Side-chain swaps in a minibinder against a DUF2783 protein

The target is a DUF2783 domain-containing protein, or possibly one domain of it. Its binding site is almost entirely helical, with many leucines, valines and alanines among polar and charged residues.

The target sequence is MPRATRNLRKTLDAVAENNETAAFDLMRAVEKLSDEVLRQRLLNTIHRLNQDAHELREARDAVERVSVKLA

The starting design, an 86-residue minibinder that meets the site with two helices, is SDDLDANGLTKAERFARQQDRNLATLRPISATLMYYVRKFLAAVGKYVALPPDSPEAKKTKKKILEYADAILDTAEILRRFVRGML

Predicted structure:
């Protein structure tokens, strides 16, 4: 029981960090591109990845709150 | 609470089993997303090293756009899954 919740929380954290690392790497790549349409597509992707990282951490916190309540 | 469901499980046990199922779904989605990010970054690196407007540069730009679409599609699946988890 605590192990399953701990594993999910750790995974949500890791996925959020992966999203942020990906967004950072994408931004560095965008800076190398001159095509404005491509740049705007990629900036939207970067924004989406960072929004998702935030939501992953909100889900992590929600999982922890439910787990504590059931313990 | 000691209340048991039809399968003999408490609320805490049902919650734990649901979290294991969520893990089993979350991991492949995240792995797919990171795979497309890696492919995308490699394609950008290749693209910026090629002569502008060359046939190989045009082909590589098409790949970049395809990987960008795949990233967005997989990110949407991830977001929907995460929102549905709770």
């Amino acid at each position: 029981m605590p192990r399953a919740t701990r594993n999910l929380r750790k995974t949500l954290d890791a996925v959020a960090e992966n999203n942020e690392t990906a967004a950072f790497d994408l931004m560095r790549a965008v800076e190398k591109l001159s095509d404005e349409v491509l740049r705007q597509r990629l900036l939207n992707t970067i924004h989406r990845l960072n929004q998702d990282a935030h939501e992953l951490r909100e889900a992590r916190d929600a999982v922890e709150r439910v787990s504590v309540k059931l313990a | 609470s000691d209340d048991l469901d039809a399968n003999g499980l408490t609320k805490a046990e049902r919650f734990a089993r649901q979290q294991d199922r969520n893990l089993a779904t979350l991991r492949p989605i995240s792995a797919t997303l990171m795979y497309y990010v890696r492919k995308f970054l490699a394609a950008v690196g290749k693209y910026v090293a090629l002569p502008p407007d060359s046939p190989e540069a045009k082909k590589t730009k098409k790949k970049i756009l395809e990987y960008a679409d795949a990233i967005l599609d997989t990110a949407e699946i991830l977001r929907r899954f995460v929102r549905g988890m709770l």

All structures and outcomes here come from computed models of the complex, and none is measured. Each trial makes one swap in the working design, the best binder so far, which at first is the starting design.

Is Glu13Asp a help, a hindrance, or neither for binding the target? Neither, the prediction says. This position on the binder's first helix has no stable target contact with either acid, so shortening the side chain probably changes little. Glu13 stays.

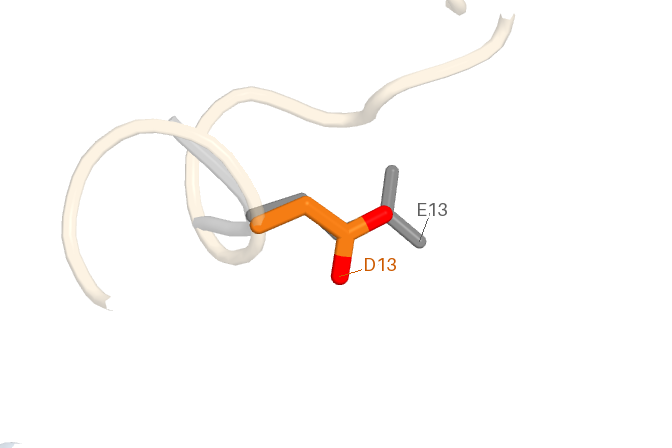
Glu13Asp, with the old side chain gray and the new one orange; target residues, blue in close-ups, are too distant to be drawn here. Dashes in these pictures mark polar contacts in a single prediction; the text counts only contacts that most of the models share.

Would it be true to say that Arg83Tyr impairs recognition of the target? Yes, predicted recognition suffers. Arg83, on the binder's second helix, forms a salt bridge with target Glu55. Neutral tyrosine finds no lasting partner, and losing the charge pair is the likely cost. Arg83 is kept.

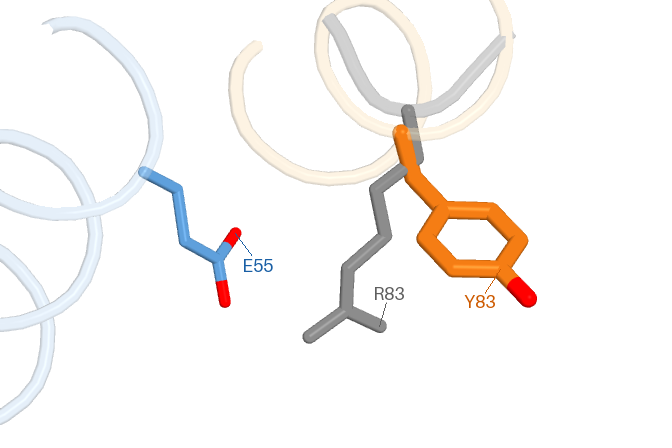
Arg83Tyr beside target Glu55.

After Leu78Asn, does the binder hold the target more or less avidly? Far less avidly, in the model. Leu78, on the second helix, only grazes target Val15, Asn19 and Leu56, and asparagine keeps just the brush with Leu56. Elsewhere, binder Leu41 loses target Leu26, while binder Ser30 gains a hydrogen bond to target Asn18. These small changes hardly explain so large a drop, though a polar amide may sit poorly among mostly greasy neighbours. The leucine stays.

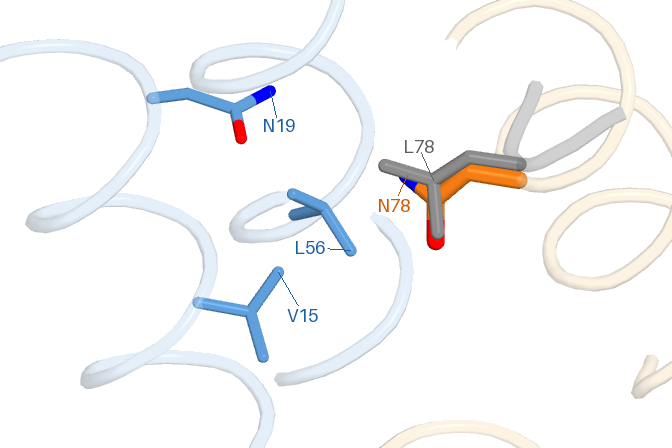
Leu78Asn with target Val15, Asn19 and Leu56.

How does Ala16Phe alter the way the binder recognises the target? Predicted recognition is about the same. On the first helix, alanine just reaches target Ala4, whereas the ring rests against target Met1 and Ser67. Other contacts come and go, with binder Ile64 losing target Leu38, for example, so gains and losses may cancel. The swap is not kept.

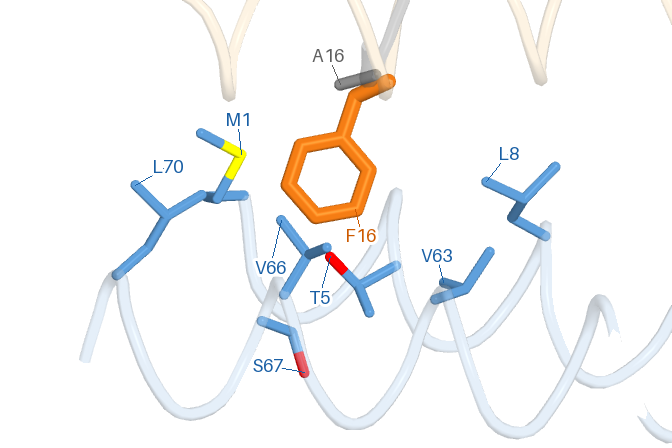
Ala16Phe, with the old binder laid onto the new pose, among target residues including Met1, Leu8 and Ser67.

What is your verdict on Ala12Glu: help, hindrance, or neither? Neither, as computed. Both side chains at this first-helix position merely skim target Leu70, and the added charge finds no partner on the target. Ala12 remains.

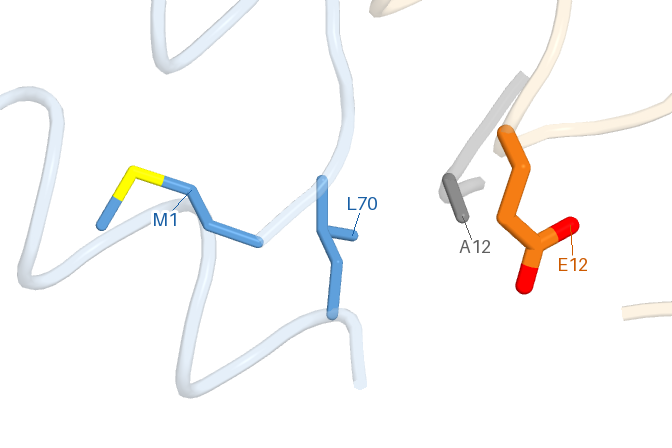
Ala12Glu near target Met1 and Leu70.

True or false: Lys61Asn impairs recognition? True, and the predicted loss is large. Lys61, on the second helix, makes a salt bridge with Asp35 in a target loop. Asparagine, shorter and uncharged, holds no target residue, and binder Leu41 also loses target Leu26. The bridge probably anchors this end of the interface, and the working design keeps it.

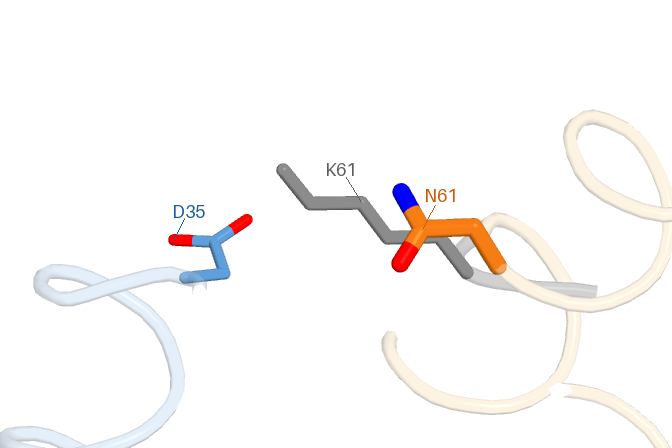
Lys61Asn beside target Asp35.

Is binding more or less avid after Ser30Lys? Apparently neither; modelled binding looks unchanged. Serine on the first helix lies against target Val15, and so does lysine, whose hydrocarbon stem can plausibly do the same job. Ser30 stays.

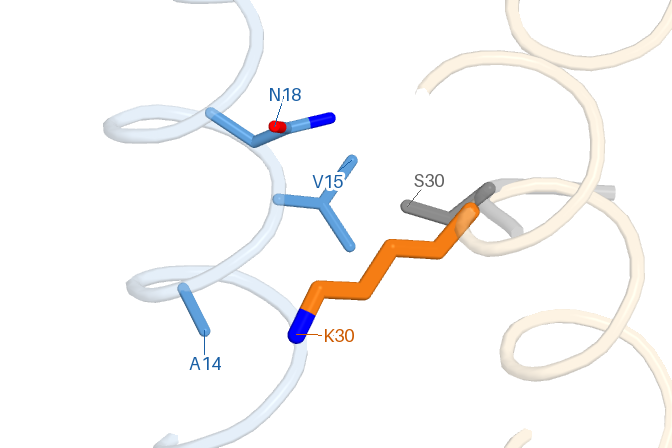
Ser30Lys with target Ala14, Val15 and Asn18.

What does Asp3Ser do to recognition? Essentially nothing, by prediction. The position lies in a loop near the start of the binder, where neither residue engages the target steadily. The working design is unchanged.

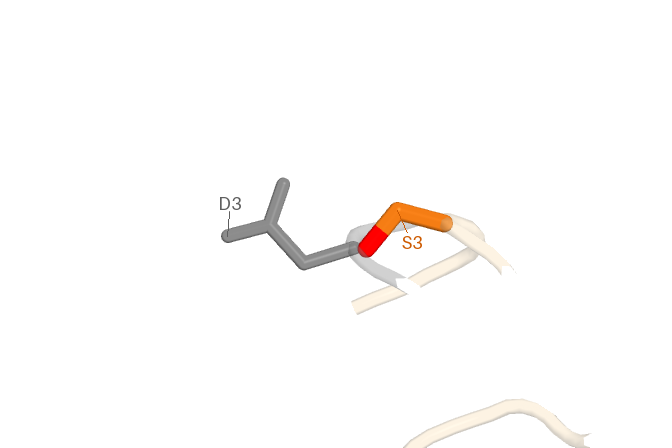
Asp3Ser, with the old binder laid onto the new pose and no target residue near enough to draw.

Does Met85Lys help binding, hinder it, or do neither? Neither, in the model. Met85, in the binder's closing loop, nestles against target Leu12, and lysine gives that up. Several other contacts shift, and gains such as a hydrogen bond from binder Arg27 to target Thr11 may offset the losses. Met85 is retained.

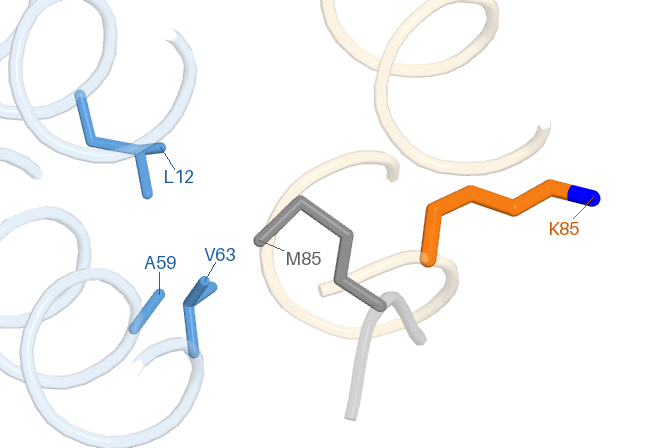
Met85Lys with target Leu12, Ala59 and Val63.

Suppose someone claims that Phe15Asp impairs recognition. Does the claim hold? It does; predicted recognition worsens. The ring of Phe15, on the first helix, covers target Val66, Ser67 and Leu70. Aspartate keeps none of these contacts, presumably because a small, charged group prefers water to this largely nonpolar patch. The swap is dropped.

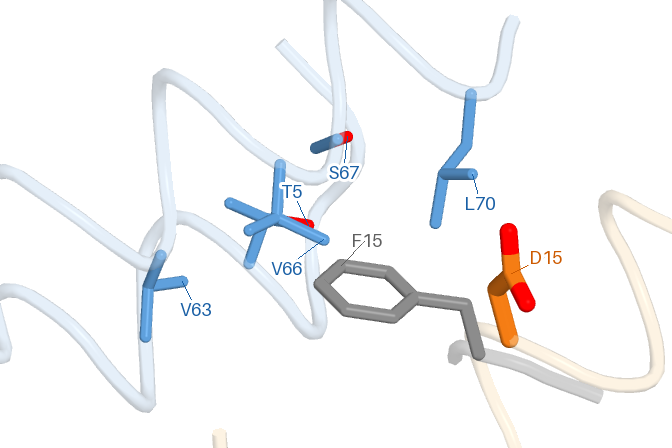
Phe15Asp among target residues including Val66, Ser67 and Leu70.

With Phe15His, is the target bound more or less avidly? About as avidly, the model suggests. Histidine still leans on target Leu70, though it loses target Val66 and Ser67. Set beside aspartate, this suggests that a ring reaching part of the patch is enough. Phe15 remains.

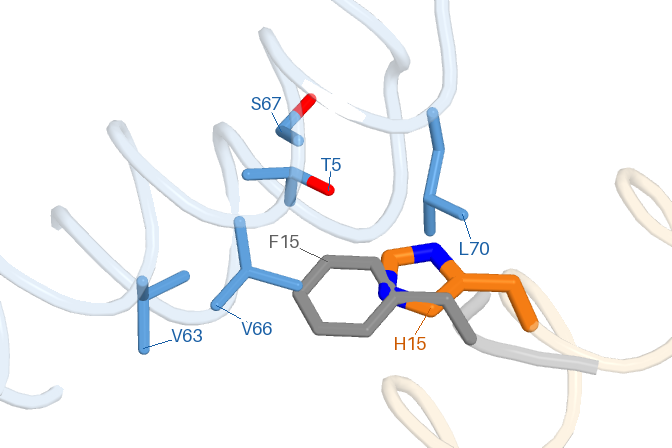
Phe15His among target residues including Val66, Ser67 and Leu70.

How does Ala12Arg affect recognition? The prediction hardly moves. Where alanine only skims target Leu70, arginine hydrogen-bonds to that residue's backbone and lies against both it and target Ala71. The contacts do not explain the lack of gain, although a hold on the very end of a chain may be worth little. Ala12 stays.

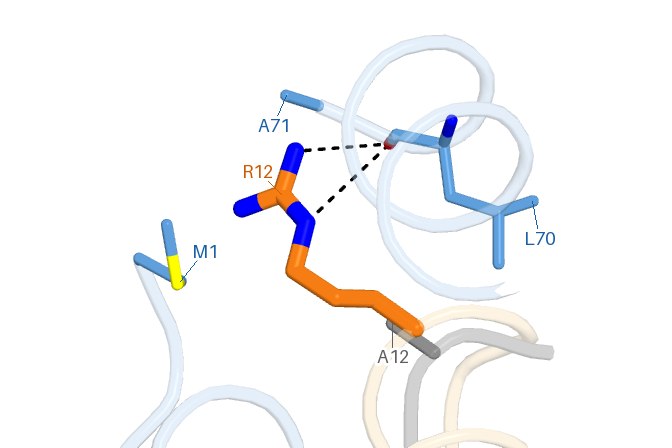
Ala12Arg with target Met1, Leu70 and Ala71.

Would you call Met34His a help, a hindrance, or neither? Neither, going by the prediction. Methionine and histidine both sit against target Asn18 from the first helix, so this contact seems to accept either a flexible chain or a polar ring. Met34 is kept.

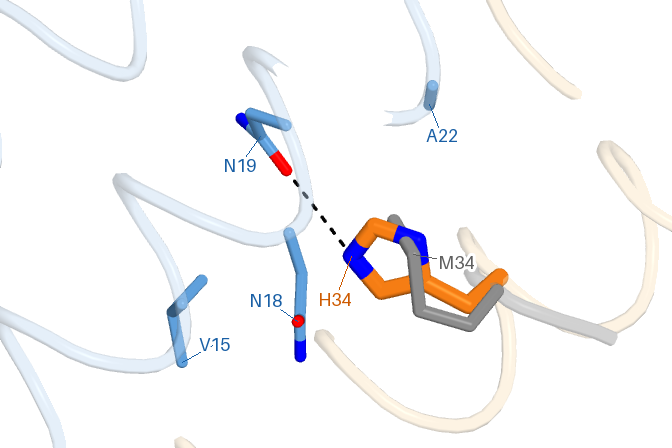
Met34His with target Val15, Asn18, Asn19 and Ala22.

Is it true that Asn22Tyr impairs recognition? No, computed recognition stays steady. Asparagine on the first helix already meets target Leu8, and the larger tyrosine meets the same residue without adding another partner. Asn22 stays.

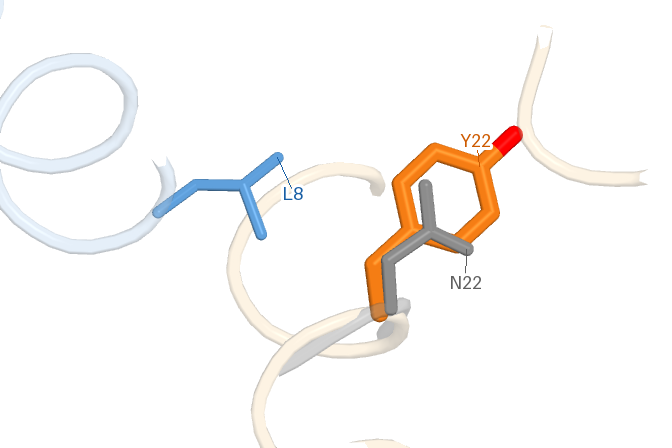
Asn22Tyr beside target Leu8.

Does Ala6Ser make binding more or less avid? Neither, as modelled. Like position 3, this binder loop position has no persistent target contact before or after, so the new hydroxyl seems to have nothing to offer the interface. It is not carried forward.

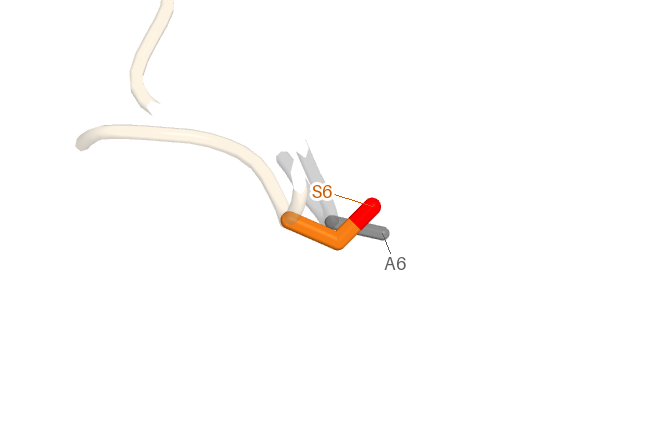
Ala6Ser, with no target residue close enough to show.

How does Asp69Glu change recognition of the target? Predicted recognition improves. Both acids form a salt bridge from the second helix to target Arg41, but glutamate is one methylene longer and may reach it more comfortably. Binder Leu86 also moves from target Ala59 to Val63, so the contacts leave the cause uncertain. Glu69 enters the working design.

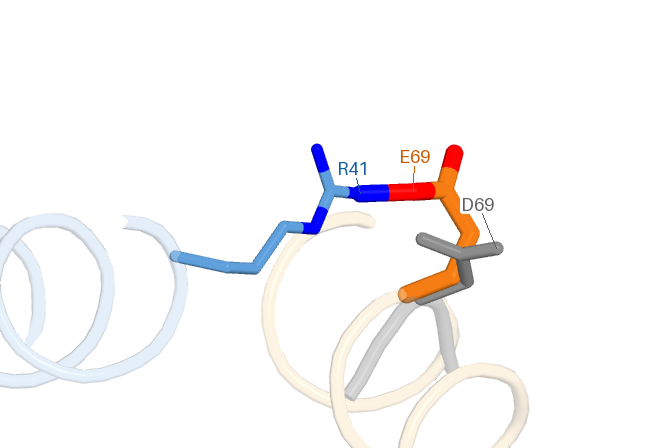
Asp69Glu beside target Arg41.

Is Phe40Ala a help, a hindrance, or neither? A help, by prediction. Phe40, on the first helix, presses on target Leu26 and Leu42, while alanine scarcely reaches Leu26. Yet contacts appear elsewhere: binder Leu26 with target Val15, binder Tyr47 with target Leu38, and binder Leu65 with target Arg41. Removing the bulky ring may let both helices settle more snugly. Ala40 joins Glu69 in the working design.

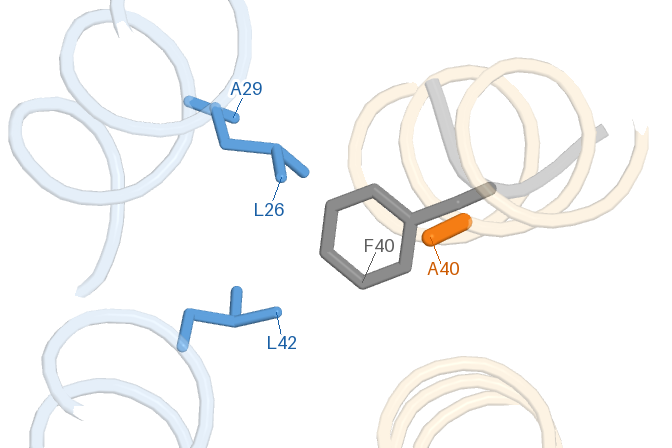
Phe40Ala with target Leu26, Ala29 and Leu42.

True or false: Arg79Lys impairs recognition? False; modelled recognition holds level. Arg79, on the second helix, sits near the similarly positive target Arg48. Lysine carries the same charge, so any repulsion probably persists. Arg79 remains.

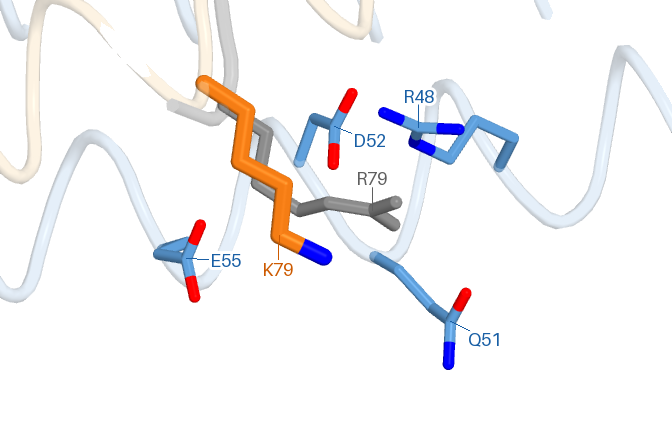
Arg79Lys with target Arg48, Gln51, Asp52 and Glu55.

After Ala75Ser, does the binder bind more or less avidly? Predicted binding looks much the same. Alanine on the second helix lightly touches target Asp52, and serine makes a hydrogen bond to it. Binder Met34 also gains target Asn19, and binder Leu78 gains target Asp52. The new bond may only repay the cost of taking polar groups out of water. Ala75 stays.

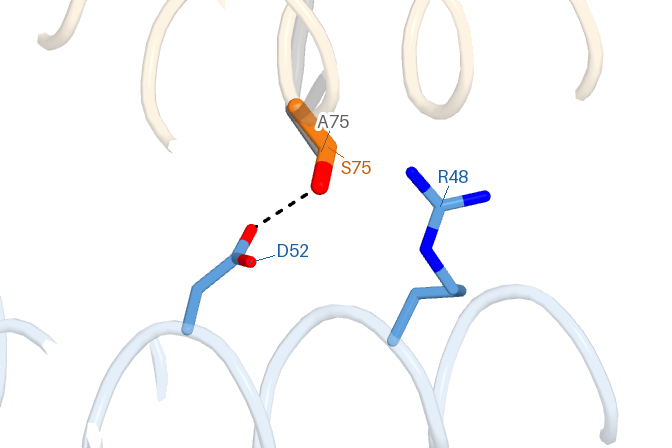
Ala75Ser with target Arg48 and Asp52.

The best design overall carries Asp69Glu and Phe40Ala. It is predicted to bind far better than the starting design, and its interface is modelled with confidence.

Its sequence is SDDLDANGLTKAERFARQQDRNLATLRPISATLMYYVRKALAAVGKYVALPPDSPEAKKTKKKILEYAEAILDTAEILRRFVRGML

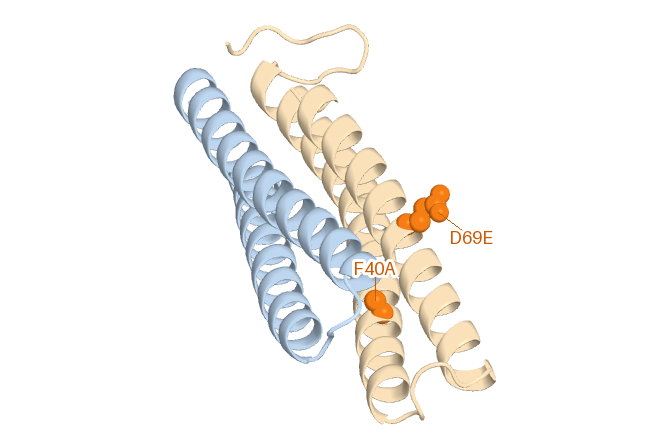
The final complex, with the target pale blue, the binder pale orange, and the side chains from Phe40Ala and Asp69Glu as orange spheres.

The predictions favor a long, mostly nonpolar binder face. Leu23, Leu26, Leu33, Val37, Leu41, Val44 and Tyr47 supply it on the first helix, and Ile64, Leu65, Ile71, Leu72 and Val82 on the second, though no trial tests these directly. Among the tested binder positions, the models favor leucine over asparagine at 78, a ring such as phenylalanine or histidine at 15, and alanine over phenylalanine at 40.

They also favor complementary charges along the binder's second helix: Lys61 for target Asp35, Arg83 for target Glu55, and glutamate over aspartate at 69 near target Arg41, although that last bridge is not among the final model's steady contacts. The changes to avoid, on these predictions, are removing the positive charge at 61 or 83, putting a polar amide at 78 or an acid at 15, and crowding position 40. Extra contacts from binder positions 12, 16 and 75 bring no clear predicted gain, so a new contact alone is a poor reason to keep a swap.